# Reading a minibinder's interface with a CinA family protein

The target, a CinA family protein from a Chloroflexota bacterium: MTKEERVAQALIAAGKRIAVAESTTGGYVGHLLNNIPGSSKYFIGGVVAYSNQPKMHVLKVPEHVLKEAGSVSAQTALAMAQGVRALMQADIGVAETGIAGPSHGSPGKPVGTVFMAISTKDGYELVERSVWTTDRIGFKEKTAEALFSLVEHYLNRKPSSP

The starting minibinder, 65 residues long: SRERVNLNMTPEEKKEFLEFAEKRLGKNPKYAEMVKNLRTDKDFKALLLEFPDEAAEFQKRRAAR

Structure prediction before any mutation:
């Protein structure tokens, strides 16, 4: 059973709907989610925010966050997750922003850097930073896998444990 | 491989984090400014996002207690 199949089953069992905000993955996460029959039960939709314009104007990432932290940052990933969750009226928003290459990274953010975030209607928020040493396709695959891991981690929490 | 930061801290965790972070970041001007202006839960999350290495290390140590 694939990770997306497992996440889909968990979302259906929890009665929760997910929205995705993608930058570097370019729609790959949404593609994996909608490959599964019955995906309309858990998958609301998403935004591919491949530049700062849709981050600001569609996802409502504050301009000062982009200016001060940059488009590839924990702050931007969280704002994207919050923005897509609000826009789509979902229970769960997830987001990624990163540097797939081959273009150069920046100091502290080498090629392969990705920031991921989850933001939920019930107030759960978490960010993750990783550096993948892959080609562009591998970057998308590892990022999607990691985003699904964040969703599973949230859904497998004990109700009495904040 | 992965560096995770849970942004939802209890009041006890926030107090403990500030004690932990002061020892490591007390002379950092950005940290000092943010703590001085710390008012809301949103402000606290911004602090964690600015210093994710320290936030992640704190949570790792606390989980091991």
């Amino acid at each position: 059973m694939t990770k997306e199949e497992r996440v889909a089953q968990a979302l259906i069992a929890a009665g929760k709907r997910i929205a995705v905000a993608e930058s570097t993955t370019g729609g790959y996460v949404g593609h994996l989610l909608n490959n599964i029959p019955g995906s309309s039960k858990y998958f609301i939709g998403g935004v591919v925010a491949y530049s700062n314009q849709p981050k600001m104007h569609v996802l409502k990432v504050p301009e000062h966050v982009l200016k001060e932290a940059g488009s590839v940052s924990a702050q931007t990933a969280l704002a994207m997750a919050q923005g897509v969750r609000a826009l789509m009226q979902a229970d769960i928003g997830v987001a990624e922003t990163g540097i797939a290459g081959p273009s150069h990274g920046s100091p502290g953010k080498p090629v392969g850097t990705v920031f991921m975030a989850i933001s939920t209607k019930d107030g759960y928020e978490l960010v993750e930073r990783s550096v993948w040493t892959t080609d562009r396709i591998g970057f998308k695959e590892k990022t999607a896998e990691a985003l699904f891991s964040l969703v599973e981690h949230y859904l497998n929490r004990k109700p009495s444990s904040p | 491989s992965r560096e995770r930061v849970n942004l939802n801290m209890t009041p006890e965790e926030k107090k403990e984090f500030l004690e932990f972070a002061e020892k490591r970041l007390g002379k950092n001007p950005k940290y000092a400014e943010m703590v001085k202006n710390l008012r809301t839960d949103k402000d606290f999350k911004a602090l964690l996002l600015e210093f994710p290495d320290e936030a992640a290390e704190f949570q790792k140590r606390r989980a091991a207690r």

The site combines a stretch of target strand, G123 to W132, with nearby helical residues including A74, Q75, L78 and L150. The binder lays its first strand alongside the target's and brings its third helix up beside it.

All structures and binding changes here come from computation, with nothing measured at the bench. Each variant is built on and compared with the incumbent, the best design so far. Substitutions always refer to the binder.

## 1. L7M

Problem: What does L7M do in the loop after the binder's strand?

Solution: The variant ranks about level, so the incumbent stays. Methionine keeps leucine's backbone hydrogen bond and packing with target E125 but loses contact with target L78. A flexible hydrophobic chain seems an adequate stand-in.

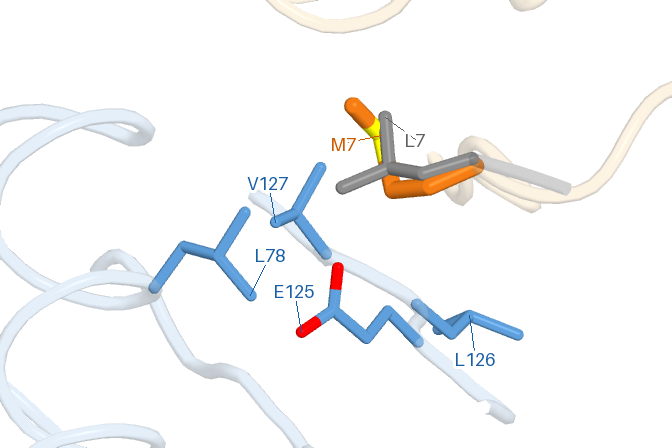
L7M near target L78, E125, L126 and V127, with the old side chain gray, the new one orange and target residues blue. Here and below, any dashes link polar atoms that lie close in one sampled model; the text counts only contacts that most of the models share.

## 2. R62Y

Problem: How does R62Y fare in the fourth helix?

Solution: The ranking is essentially unchanged, and R62 stays. Neither side chain makes lasting contact with the target, which probably explains the indifference.

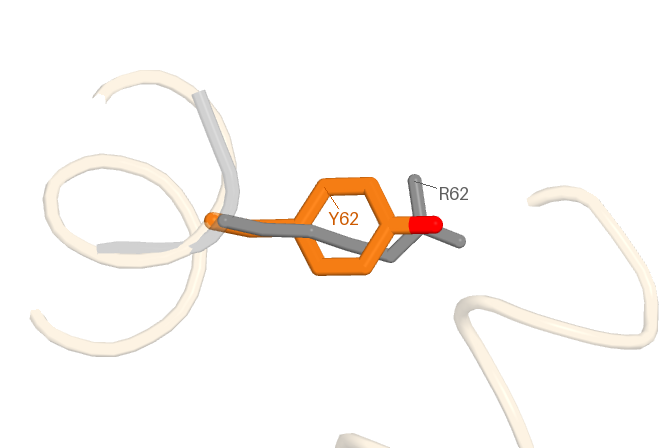
R62Y, with no target residue close enough to draw.

## 3. R2K + K45H

Problem: What follows from R2K + K45H, in the strand and third helix?

Solution: This variant ranks far lower. Lysine at position 2 preserves the salt bridge to target E128 but drops arginine's hydrogen bond to target S149. Histidine, shorter and mostly neutral, gives up K45's salt bridge to target E125. Binder L49 also loses contact with target A74. Either substitution could be responsible.

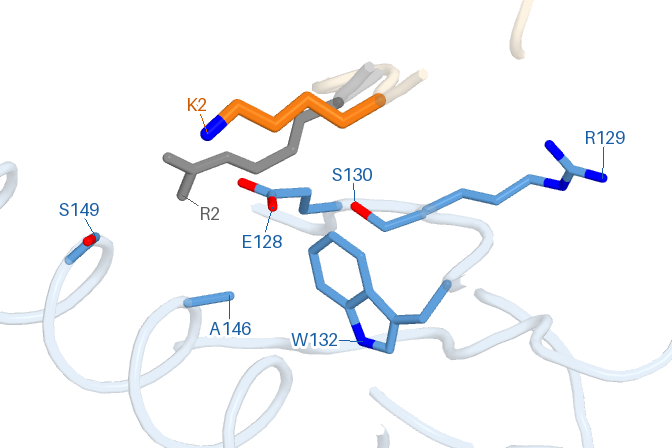
R2K beside target E128, W132 and S149.

## 4. R2K + R4K

Problem: How does the strand respond to R2K + R4K?

Solution: A weaker binder is expected. Both hydrogen bonds to target S149 disappear, and position 4 loses its salt bridge to target E128 and its contact with L150. Charge is conserved, so arginine's reach and multiple hydrogen-bond donors probably matter at one or both positions.

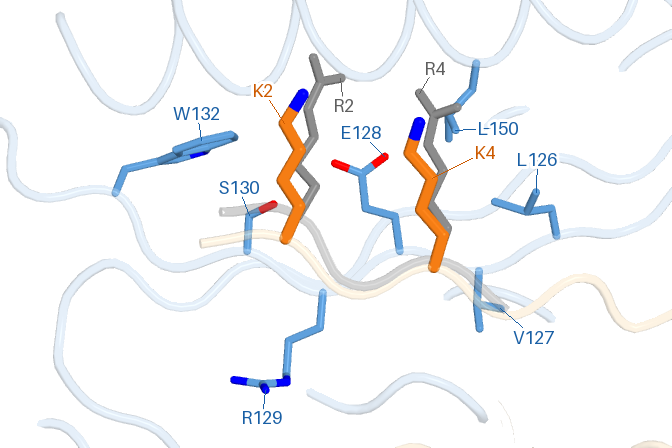
R2K + R4K near target L126, E128 and L150.

## 5. L7I

Problem: What happens with L7I, a swap between isomers?

Solution: It is computed to be strongly unfavorable. Leucine rests against target L78 and E125, whereas the isoleucine variant cannot be placed reliably on the target. Since methionine is tolerated, branching right next to the backbone may be the trouble.

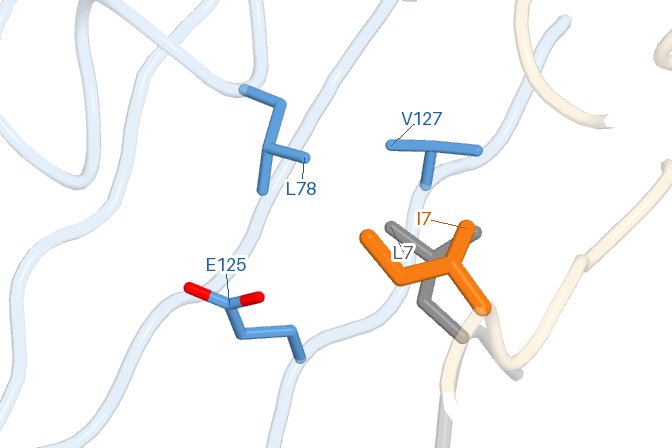
L7I near target L78, E125 and V127.

## 6. V5Q + K45Q

Problem: What comes of introducing two glutamines, V5Q + K45Q?

Solution: The pair ranks far lower, with no dependable binding arrangement. In the incumbent, V5 pairs its backbone with target V127, and K45 forms a salt bridge with target E125. Glutamine favors strands less than valine does and lacks lysine's charge, but the two effects cannot be separated.

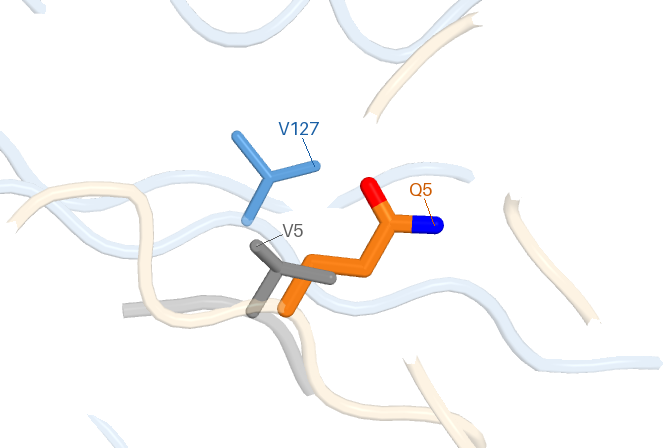
V5Q beside target V127.

## 7. V5K

Problem: What does V5K do on its own?

Solution: A much weaker binder is predicted, and its placement is uncertain. Valine's hydrogen bonding to target V127 uses only backbone atoms, so that contact does not explain the drop. Its compact, hydrophobic side chain may hold the strand in shape better than a long polar one.

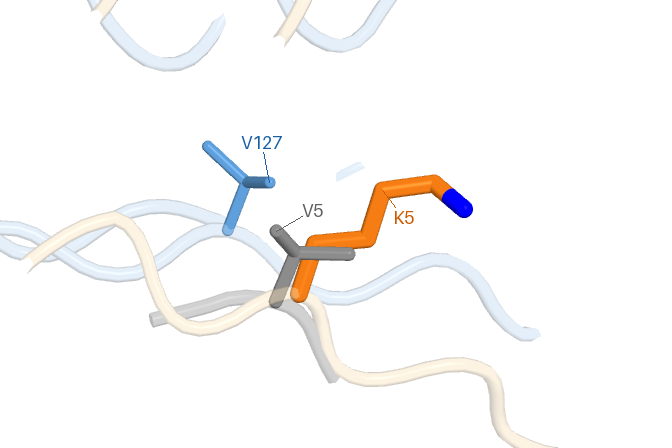
V5K beside target V127.

## 8. R4G

Problem: How does R4G affect the strand?

Solution: The variant ranks far below the incumbent. Arginine lies against target L126 and L150, forms a salt bridge with E128 and hydrogen bonds to S149. Glycine merely grazes target V127 and E128, and its flexibility may also loosen the strand.

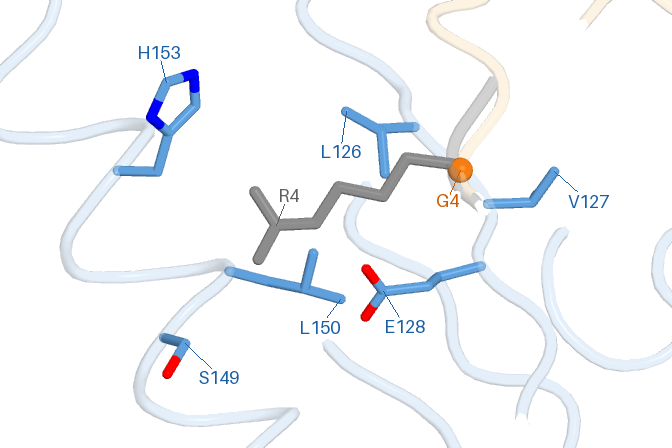
R4G near target L126, E128, S149 and L150.

## 9. L7H + N8Q

Problem: What does L7H + N8Q mean for the loop?

Solution: The combination is computed to be very unfavorable, leaving no trustworthy bound structure. Histidine puts a polar ring where leucine meets target L78. Glutamine lengthens the side chain at position 8, where asparagine hydrogen bonds to the backbone of target G123 and E125. Either could upset the fit.

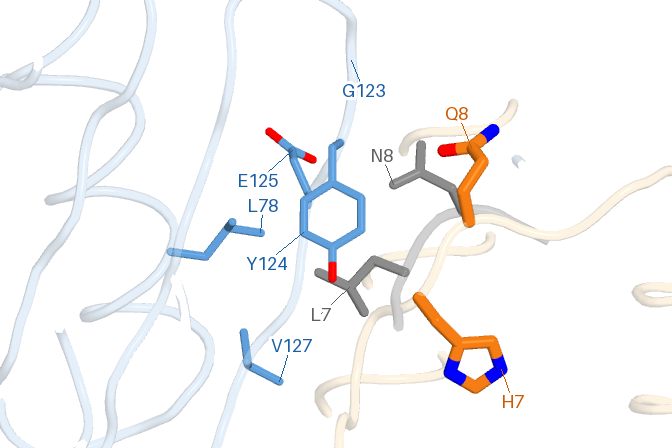
L7H + N8Q laid onto the earlier design's pose, near target L78, G123 and E125.

## 10. D41E + L49M

Problem: How does the third helix take D41E + L49M?

Solution: This variant ranks higher and becomes the incumbent, with both substitutions carried forward. Methionine keeps leucine's contacts with target A74, Q75 and V127 and adds L78, though the backbone hydrogen bond to Q75 goes. Binder L7 now reaches target V127 too. Position 41 has no persistent target contact before or after. Better hydrophobic packing is plausible, but neither substitution is tested alone.

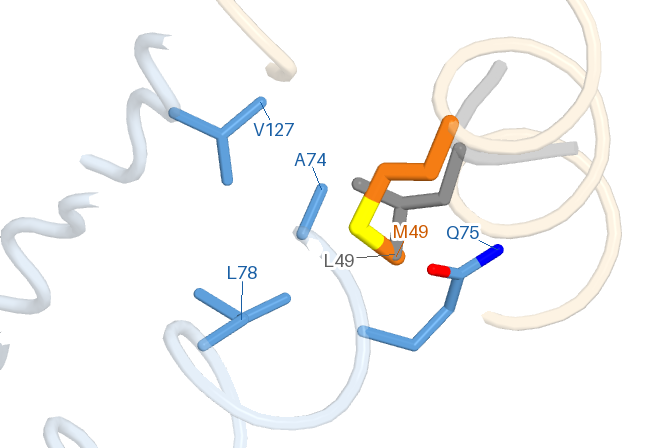
L49M among target A74, Q75, L78 and V127.

## 11. E3P

Problem: What is the effect of E3P within the strand?

Solution: Predicted binding is much weaker. E3 pairs its backbone with target R129, while proline only brushes that stretch. Proline has no backbone NH to donate and bends strands, which likely breaks the pairing.

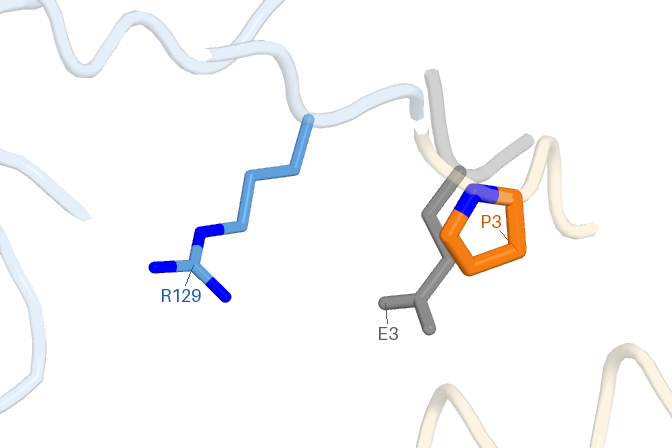
E3P beside target R129.

## 12. E3S + E50Q

Problem: What about E3S + E50Q, which removes two negative charges?

Solution: It ranks lower. Serine retains the backbone pairing with target R129, and position 50 in the third helix hardly meets target Q75 in either form. The contacts leave this decline unexplained.

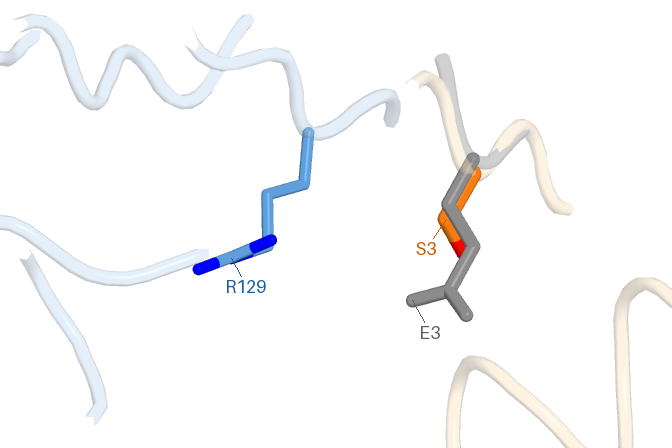
E3S beside target R129.

## 13. M49W

Problem: What does M49W do in the third helix?

Solution: It is computed to be highly unfavorable, with no convincing docked position. Methionine fits among target A74, Q75, L78 and V127. A space that takes leucine or methionine is probably too tight for tryptophan's rigid double ring.

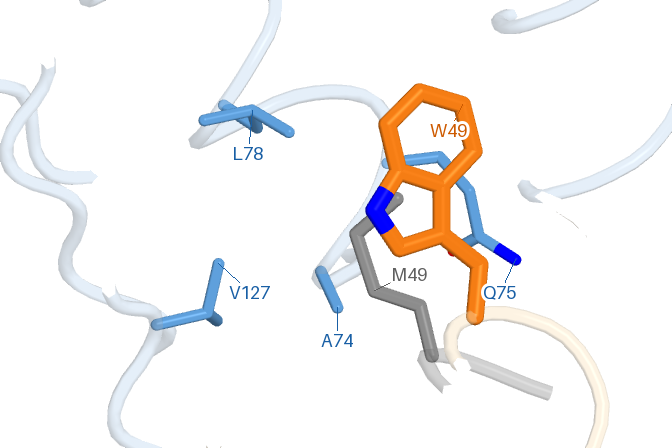
M49W near target A74, Q75, L78 and V127.

## 14. L7F

Problem: How does the loop respond to L7F?

Solution: The ranking falls sharply, and the model cannot settle on a bound arrangement. The incumbent's leucine contacts target L78, E125 and V127. Together with the isoleucine and methionine results, this suggests that shape matters here as well as hydrophobicity.

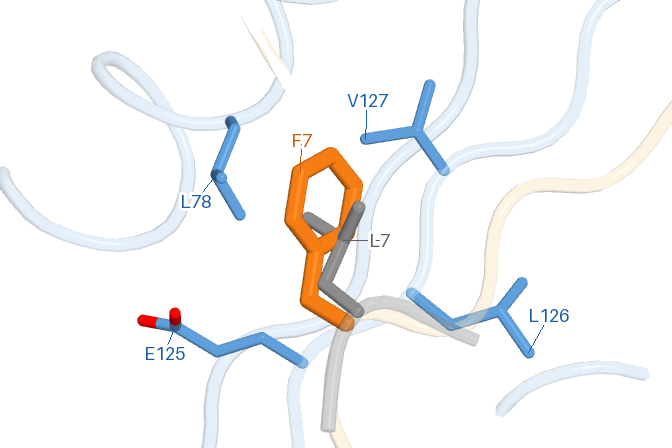
L7F near target L78, E125 and V127.

## 15. S1T + K45E

Problem: What results from S1T + K45E, at the N-terminus and third helix?

Solution: A far weaker binder is expected, with no reliable placement. S1 only skims target R129 to V131, whereas K45 forms a salt bridge with target E125. Repulsion between two glutamates is the likelier cause, although S1T cannot be ruled out.

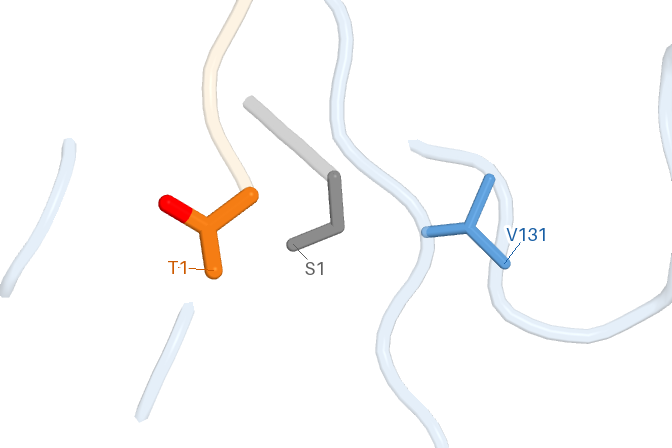
S1T beside target V131.

## 16. P52F

Problem: What does P52F do in the fourth helix?

Solution: The variant ranks higher and becomes the incumbent. Proline has no sustained target contact, while phenylalanine lies against target A74, V127, E128 and R129. Binder D53 gains a salt bridge to target R129, and binder R2 meets W132, although binder L7 and M49 lose contact with V127. The ring appears to extend the packed surface, and removing proline may also let the helix adjust.

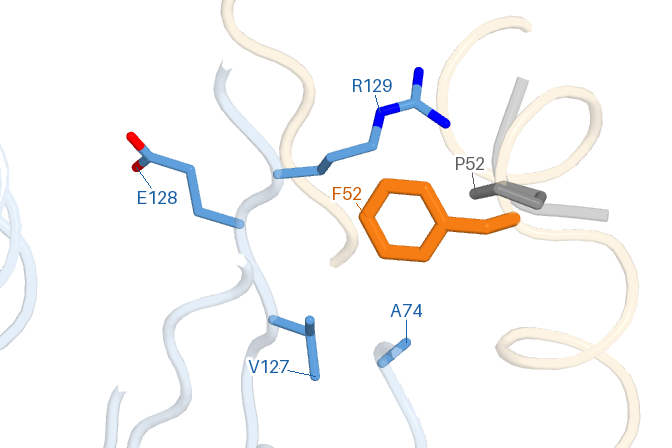
P52F near target A74, V127, E128 and R129.

## What this target wants

The best design carries D41E + L49M + P52F and ranks far above the start, with a confidently predicted interface.

Its sequence: SRERVNLNMTPEEKKEFLEFAEKRLGKNPKYAEMVKNLRTEKDFKALLMEFFDEAAEFQKRRAAR

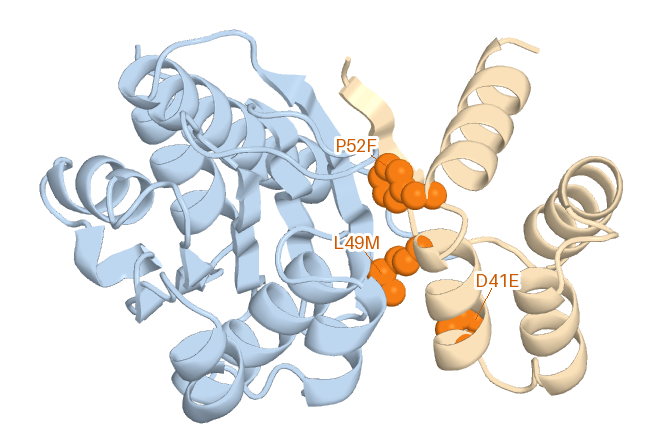
The whole final complex, with the target pale blue, the binder pale orange and side chains that differ from the start as orange spheres.

The predictions favor an intact strand pairing, with binder S1, E3, V5 and L7 bonded backbone to backbone with target V131, R129, V127 and E125. They favor valine at position 5 and asparagine at 8, although N8 is only changed alongside L7.

Around that pairing, the preferred design matches charges: binder R2 and R4 to target E128, K45 to E125, and D53 to R129. Every variant that replaces K45 ranks far lower, though each carries a second substitution.

For packing around target A74, L78 and V127, the predictions favor leucine or methionine at binder position 7, methionine at 49 (introduced with D41E) and phenylalanine at 52. They disfavor proline at 3, glycine at 4, lysines replacing both strand arginines, lysine at 5, isoleucine or phenylalanine at 7, and tryptophan at 49.